User: The target is tRNA 5-hydroxyuridine methyltransferase from Veillonella.

Target sequence: MILNDILNEQRIYAMINDVPILRESEVHLFEELIGLYRPTSVLEVGTAIGYSALLMAPLLDEEEGHITSIELDDVRYEMAKYYINQSDYTDKITLLKGDASQVLTELTGEYDLVFLDGPKGQYLKQLELILPHVKEGGVILADNVLFRGYVRGDKEPPKRFKTIVKRLQEYLTYVENKELFNTTIYPMGDGMSVSVWKGHNK

Starting nanobody, numbered sequentially along the chain: QVQLQESGGGLVQAGGSLRLSCAASGSINVILKMGWYRQAPGKQRELVAVIRIVSTQYADSVKGRFTISRDNAKNTVYLQMDSLRPEDTAVYYCNALIVNSVPQDYWGQGTQVTVSS

Predicted complex (target, then binder):
Amino acid sequence: MILNDILNEQRIYAMINDVPILRESEVHLFEELIGLYRPTSVLEVGTAIGYSALLMAPLLDEEEGHITSIELDDVRYEMAKYYINQSDYTDKITLLKGDASQVLTELTGEYDLVFLDGPKGQYLKQLELILPHVKEGGVILADNVLFRGYVRGDKEPPKRFKTIVKRLQEYLTYVENKELFNTTIYPMGDGMSVSVWKGHNK
Amino acid sequence: QVQLQESGGGLVQAGGSLRLSCAASGSINVILKMGWYRQAPGKQRELVAVIRIVSTQYADSVKGRFTISRDNAKNTVYLQMDSLRPEDTAVYYCNALIVNSVPQDYWGQGTQVTVSS
């Protein structure tokens, strides 16, 4: 199938099955960011049905570009495998099924771009596991960091969101430490942070 | 269980038309694609036409003569076959790729199409 048809089918599937995928309002920004960095080795946490992985695939480094993507859910993993197999990018995308906490402890490679799109309350814990595998100057993207405006807004979140909002605030505090990162937060959708890793201290 | 039921096959003279139907029934969450394959005596089963949510595909040998369409409300796919030729003679099989938990292919039992000269 041609890529645009696959992406259209994924949007329809996600709408029918309430699968969280990258919002249309963020797609253009996401593509611009990936196209700017043209990464050679991407780690994605939260494959879902493979939508963002397929958005990234044509924008990687032409010769070395590769995506490793982690998904816990059996149905979402199988759908991601299905859609990627319909594409021309099967050899550029490796899907790993499993709990991110477990899979991240077993990483052996290095990455120049990381995309955090799994459970929002886990971003900081996942980042701490990932950082030893991030190249100096590597980029960390995190989706939904402003979460309905509760993370940086004036309004109190509902009780059911208080833990998630606190965890996102802790994540943003960590990546906004200028000793460790250069961070920009884009307000489109529910916010996307871009953090450039400075590497270890001297 | 998912079941596929074909209908509309038969005998027709060359240049004639037939319309095949295939209805999917049972427990169905999402139908990703439906389509038609055919198998002539002594030959392998081959793709005729497939309809996906956003696209269609035809074998080169049937382009311009066959039209696939879908009624989502009835979970039914149709194959309109016009300008039939003796070489279109085959058993026509309905196929559907359906997701209830994981993607699985389902096949009908087949319907005979015979085109006489």

Reply: Every structure here, and every gain, loss or tie in binding, is a computational estimate rather than a measurement.

User: Would the binder bind better or worse after Leu97Thr in CDR3?

Reply: Better, by prediction. The starting nanobody has no reliable placement on the target, whereas this design settles with Thr97 against the target's Tyr82. A shorter side chain may leave room for that ring. This becomes the baseline.

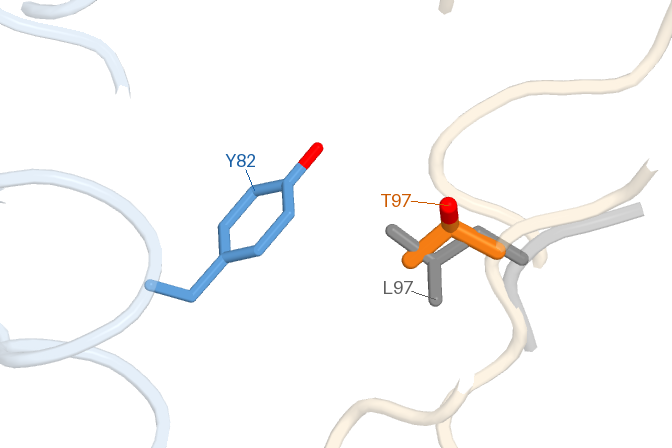
Leu97Thr beside target Tyr82, with the old side chain gray, the new one orange and target residues blue. Each close-up shows one of several predicted models, with close polar atoms joined by dashes; the discussion ignores those that don't recur across predictions.

User: Does Pro103Leu in CDR3 render the binder less effective?

Reply: Yes, it is predicted to be less effective. Pro103 rests on the target's Glu78 and Met79, and with leucine the docking becomes uncertain. Proline's rigidity may help shape this loop. The baseline stays.

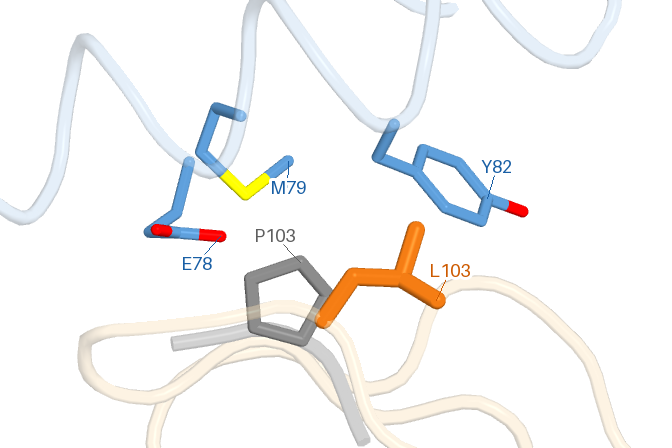
Pro103Leu laid onto the earlier design's pose, with target Glu78, Met79 and Tyr82.

User: Is binding enhanced by Leu32Phe in CDR1 with Ser101Met in CDR3?

Reply: No, predicted binding is greatly diminished, so both are dropped. Leu32 lies against the target's Met79 and Tyr82, while Ser101 grazes its Val75. The variant has no convincing pose. Either larger side chain could be crowding the interface.

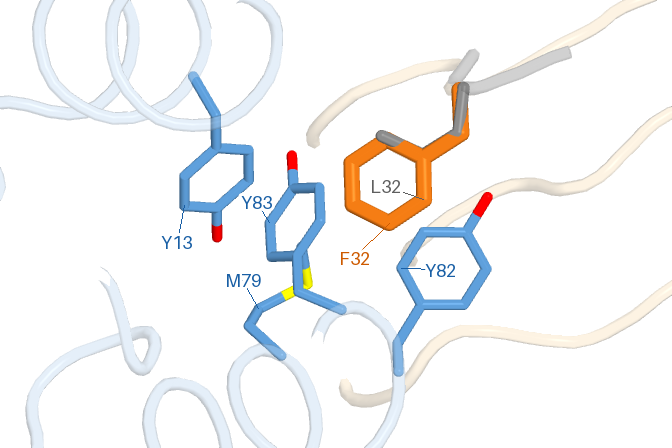
Leu32Phe with target Tyr13, Met79, Tyr82 and Tyr83.

User: Would binding be better or worse after Val99Ile in CDR3?

Reply: Much worse, apparently, in the model. Val99 sits on the target's Met79, and one extra carbon leaves the binder without a dependable position, suggesting a tight fit in this baseline. Valine stays.

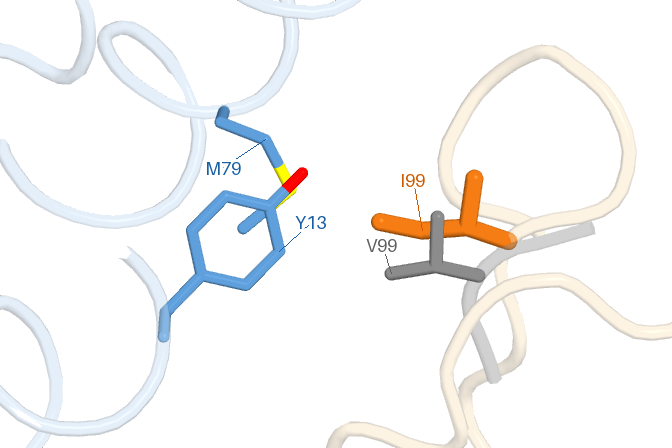
Val99Ile with target Tyr13 and Met79.

User: Does Thr97Met make the binder less effective?

Reply: Yes, far less in the prediction, so it is discarded. Threonine's contact with the target's Tyr82 gives way to an unresolved pose. Methionine, like the original leucine, may be too long.

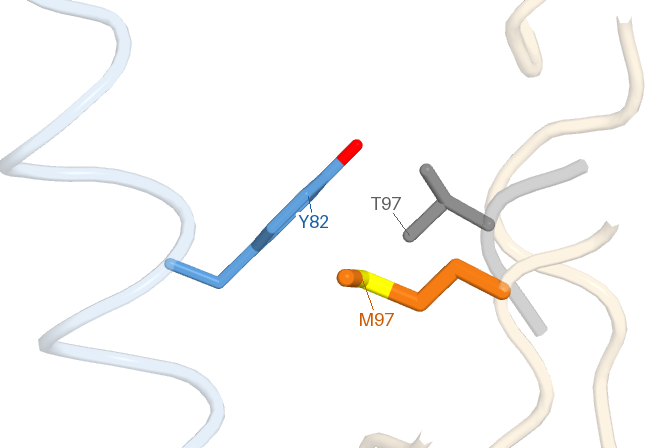
Thr97Met with target Tyr82.

User: Is binding enhanced by Leu32Val?

Reply: No, predicted binding is essentially unaltered. Valine keeps the target's Tyr82 but trades Met79 for Tyr13. The binder's Ile53 also reaches Tyr13, and the backbones of Ile53 and Val54 gain hydrogen bonds to target Glu9. Meanwhile, binder Asn29 and Arg52 lose theirs to target Asn17 and Tyr82, respectively. These changes seem to cancel, and Leu32 stays.

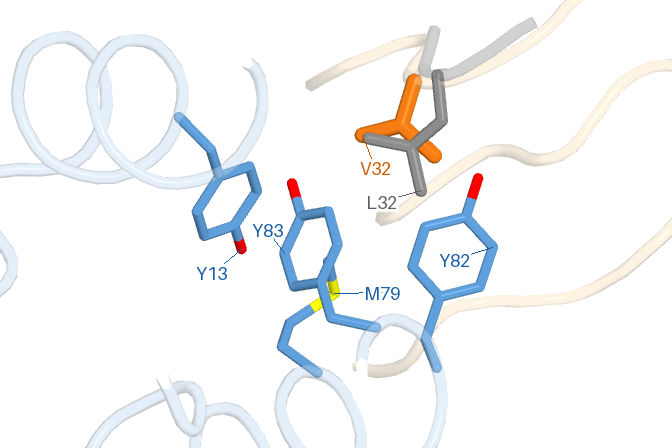
Leu32Val with target Tyr13, Met79, Tyr82 and Tyr83.

User: Would the binder fare better or worse with Asn100Ala in CDR3?

Reply: Better, as computed, and this is the new baseline. Neither residue touches the target consistently, so the contacts don't explain the gain.

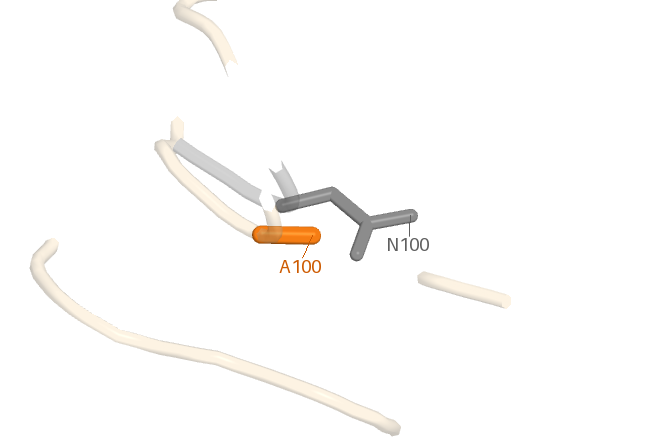
Asn100Ala, with no target residue close enough to draw.

User: With Ala100 in place, does Val99Ile render the binder less effective?

Reply: Yes, it is again predicted to be far less effective. Valine's packing on the target's Met79 is replaced by uncertain docking, so the neighboring alanine doesn't seem to make room. The baseline is unchanged.

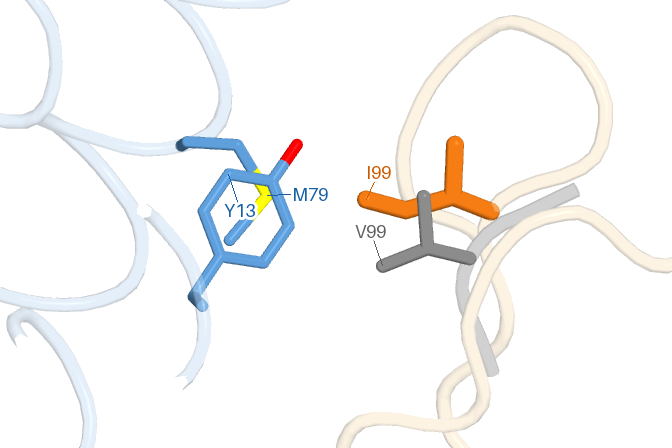
Val99Ile with target Tyr13 and Met79.

User: Is binding enhanced by Thr97Tyr?

Reply: No, modelled binding falls sharply. Thr97 now only brushes the target's Tyr82, yet an aromatic ring in its place yields no credible pose. The gap is probably too small, and threonine stays.

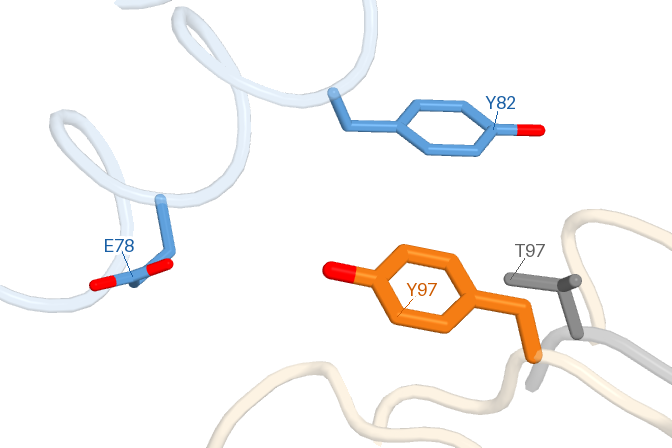
Thr97Tyr with target Glu78 and Tyr82.

User: Would binding be better or worse after Leu32Met plus Thr97Leu?

Reply: Far worse, by prediction, and neither is kept. Leu32 contacts the target's Met79 and Tyr82, and Thr97 lightly meets the same tyrosine. The variant cannot be placed reliably. Restoring Leu97 is a plausible cause, though Met32 may contribute.

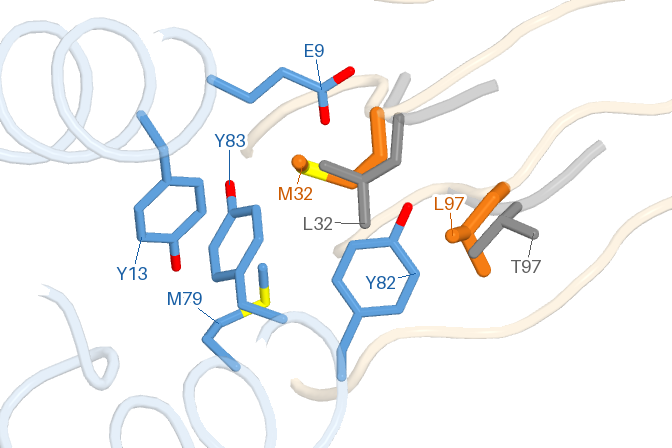
Leu32Met and Thr97Leu with target Glu9, Tyr13, Met79, Tyr82 and Tyr83.

User: Does Pro103Leu make the current baseline less effective?

Reply: Yes, the predicted loss is large. Pro103 now touches the target's Tyr82 as well as Glu78 and Met79, and leucine again leaves the pose in doubt. This loop arrangement appears to rely on proline, which stays.

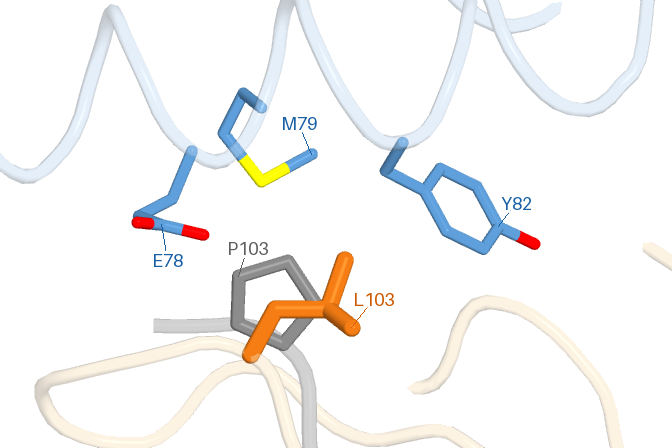
Pro103Leu laid onto the earlier design's pose, with target Glu78, Met79 and Tyr82.

User: Is binding enhanced by Arg52Tyr, Val54Asp and Ser55Arg together in CDR2?

Reply: No, it is expected to be greatly diminished. Arg52 lies against the target's Met1 and hydrogen-bonds to its Tyr82 and Gln86. Val54 meets target Asp5, Asn8 and Glu9, and Ser55 skims Asp5. No clear pose survives. Aspartate beside two acidic residues may be repelled, but no single mutation can be blamed. All are dropped.

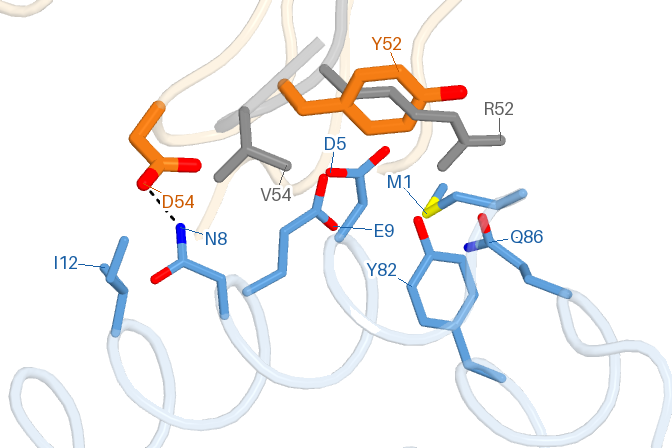
Val54Asp and Arg52Tyr with target Met1, Asp5, Asn8, Glu9, Ile12, Tyr82 and Gln86.

User: Would the binder bind better or worse after Asn29Asp in CDR1?

Reply: Much worse, the model suggests, so it is set aside. Asn29 hydrogen-bonds to the target's Asn17, whereas the aspartate design has no settled position. Losing the amide donor or adding a negative charge could be responsible.

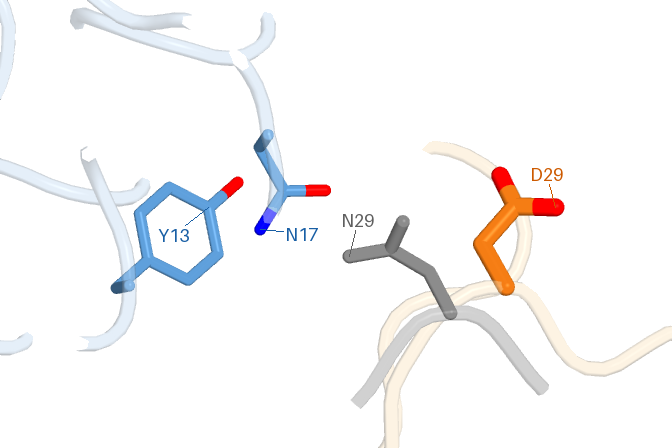
Asn29Asp with target Tyr13 and Asn17.

User: Does combining Val54Ala, Val99Ile and Pro103Leu render the binder less effective?

Reply: No, it is predicted to be more effective, and becomes the baseline. Ala54 keeps the target's Glu9 while releasing Asp5 and Asn8. Ile99 adds target Glu78 to Met79. Leu103 leaves Met79, stays on Tyr82 and hydrogen-bonds to Glu78 through its backbone NH, which proline lacks.

Elsewhere, binder Asn29 swaps its bond to target Asn17 for packing on Val75. Binder Val30 and Ile53 gain target Met79 and Tyr13, respectively, while Leu32 loses Met79 and Arg52 its bond to Gln86. Both CDR3 mutations hurt alone, so the trio probably allows a different fit, and the credit belongs to the combination.

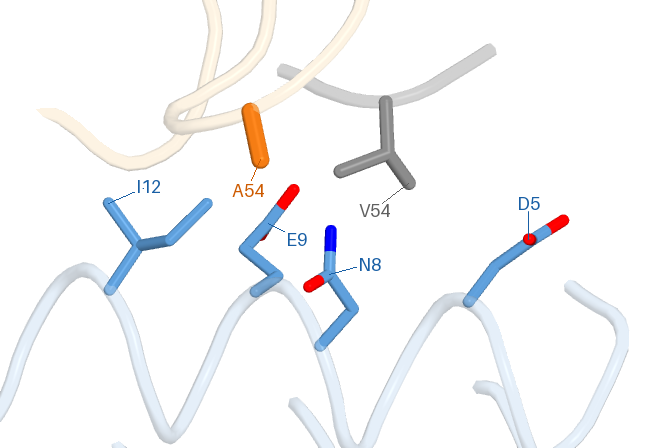
Val54Ala with target Asp5, Asn8, Glu9 and Ile12.

User: Is binding enhanced by Lys33Glu in CDR1?

Reply: Yes, predicted binding is enhanced, and Glu33 joins the baseline. Lysine hardly reaches the target's Tyr82, but glutamate packs against it and forms a hydrogen bond, its carboxylate being a natural partner for the hydroxyl. Binder Arg52 gives up its bond to that tyrosine, and Ile53 stops packing on target Glu9. However, binder Ala54 gains target Ile12, and Ser55 bonds to Glu9 through both backbone and side chain.

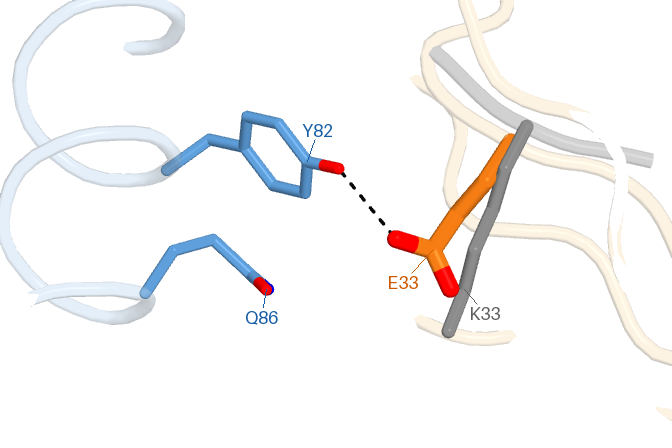
Lys33Glu with target Tyr82 and Gln86.

User: Would binding be better or worse after Ile99Thr?

Reply: Far worse, as computed. Isoleucine covers the target's Glu78 and Met79, while threonine scarcely meets Met79. Binder Asn29, Val30 and Glu33 also lose packing, though Leu32 picks up target Tyr13 and Met79. A small polar side chain probably suits the greasy methionine poorly. Ile99 stays.

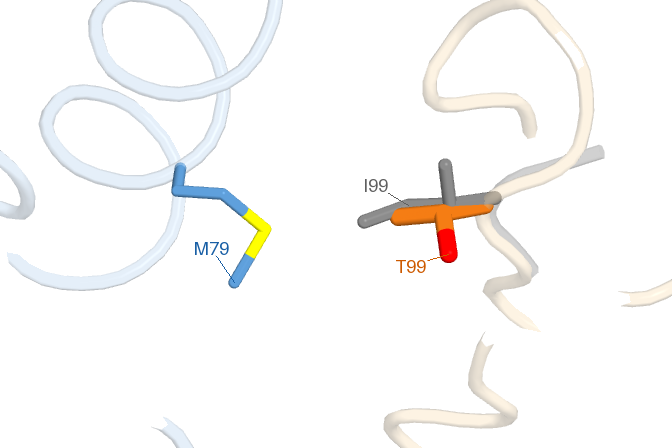
Ile99Thr, with the old binder laid onto the new pose, beside target Met79.

User: Do Ser101Gly and Asp105Glu, both in CDR3, make the binder less effective?

Reply: No, more effective by prediction, and both are carried forward. Glycine, like serine, only grazes the target's Glu78, and neither residue at 105 makes a lasting contact. Binder Val102 even loses its packing on Glu78, so the contacts leave this gain unexplained.

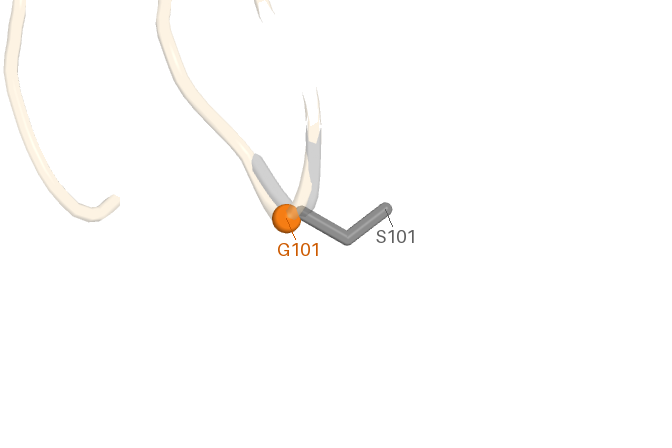
Ser101Gly, with no target residue close enough to draw.

User: Is binding enhanced by Arg52Ala?

Reply: No, predicted binding is greatly diminished, so arginine stays. Arg52 reaches the target's Met1, whereas alanine makes only a glancing contact with Glu9, and binder Ala54 loses its packing on that glutamate. Arginine's length, and perhaps its charge near this acidic surface, may steady CDR2.

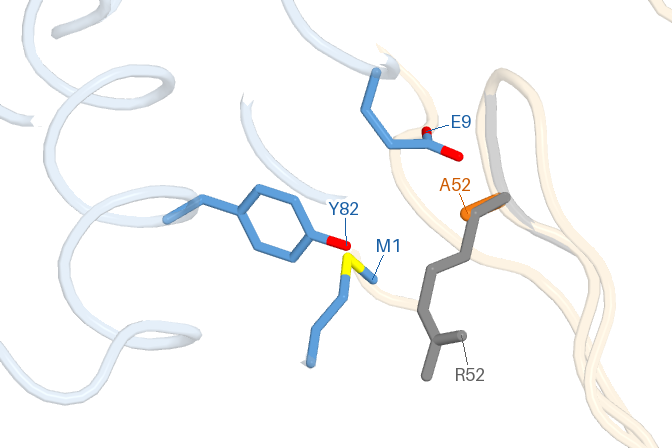
Arg52Ala with target Met1, Glu9 and Tyr82.

User: Which design is best overall?

Reply: The one carrying Lys33Glu, Val54Ala, Leu97Thr, Val99Ile, Asn100Ala, Ser101Gly, Pro103Leu and Asp105Glu. It is predicted to bind far better than the start, with a confidently modelled interface.

Its sequence: QVQLQESGGGLVQAGGSLRLSCAASGSINVILEMGWYRQAPGKQRELVAVIRIASTQYADSVKGRFTISRDNAKNTVYLQMDSLRPEDTAVYYCNATIIAGVLQEYWGQGTQVTVSS

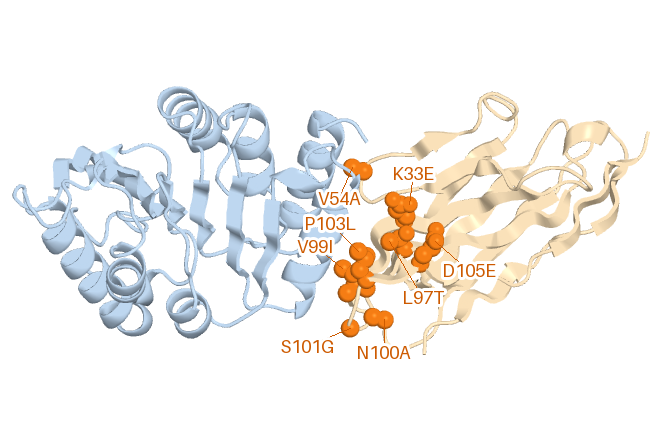
The final complex, with the target pale blue, the binder pale orange and side chains that differ from the start as orange spheres.

User: What does this target want from a binder?

Reply: The predictions favor surrounding the target's Tyr82 with a small Thr97, a hydrogen-bonding Glu33 and aliphatic Leu32, where valine does about as well. They favor hydrophobic cover for target Met79 from binder Val30 and Ile99, with Asn29 against target Val75. Binder Leu103 spans target Glu78, Lys81 and Tyr82, and bonds to Glu78 through its backbone.

In CDR2, they favor a long Arg52 reaching target Met1, with Ile53 and Ala54 against target Tyr13 and Ile12. The backbone of binder residues 53 to 55 and the Ser55 hydroxyl supply hydrogen bonds to target Glu9.

They argue against larger side chains at binder position 97, threonine at 99, aspartate at 29 and alanine at 52. Ile99 and Leu103 are favored only as introduced together with Ala54, so avoid adding either alone.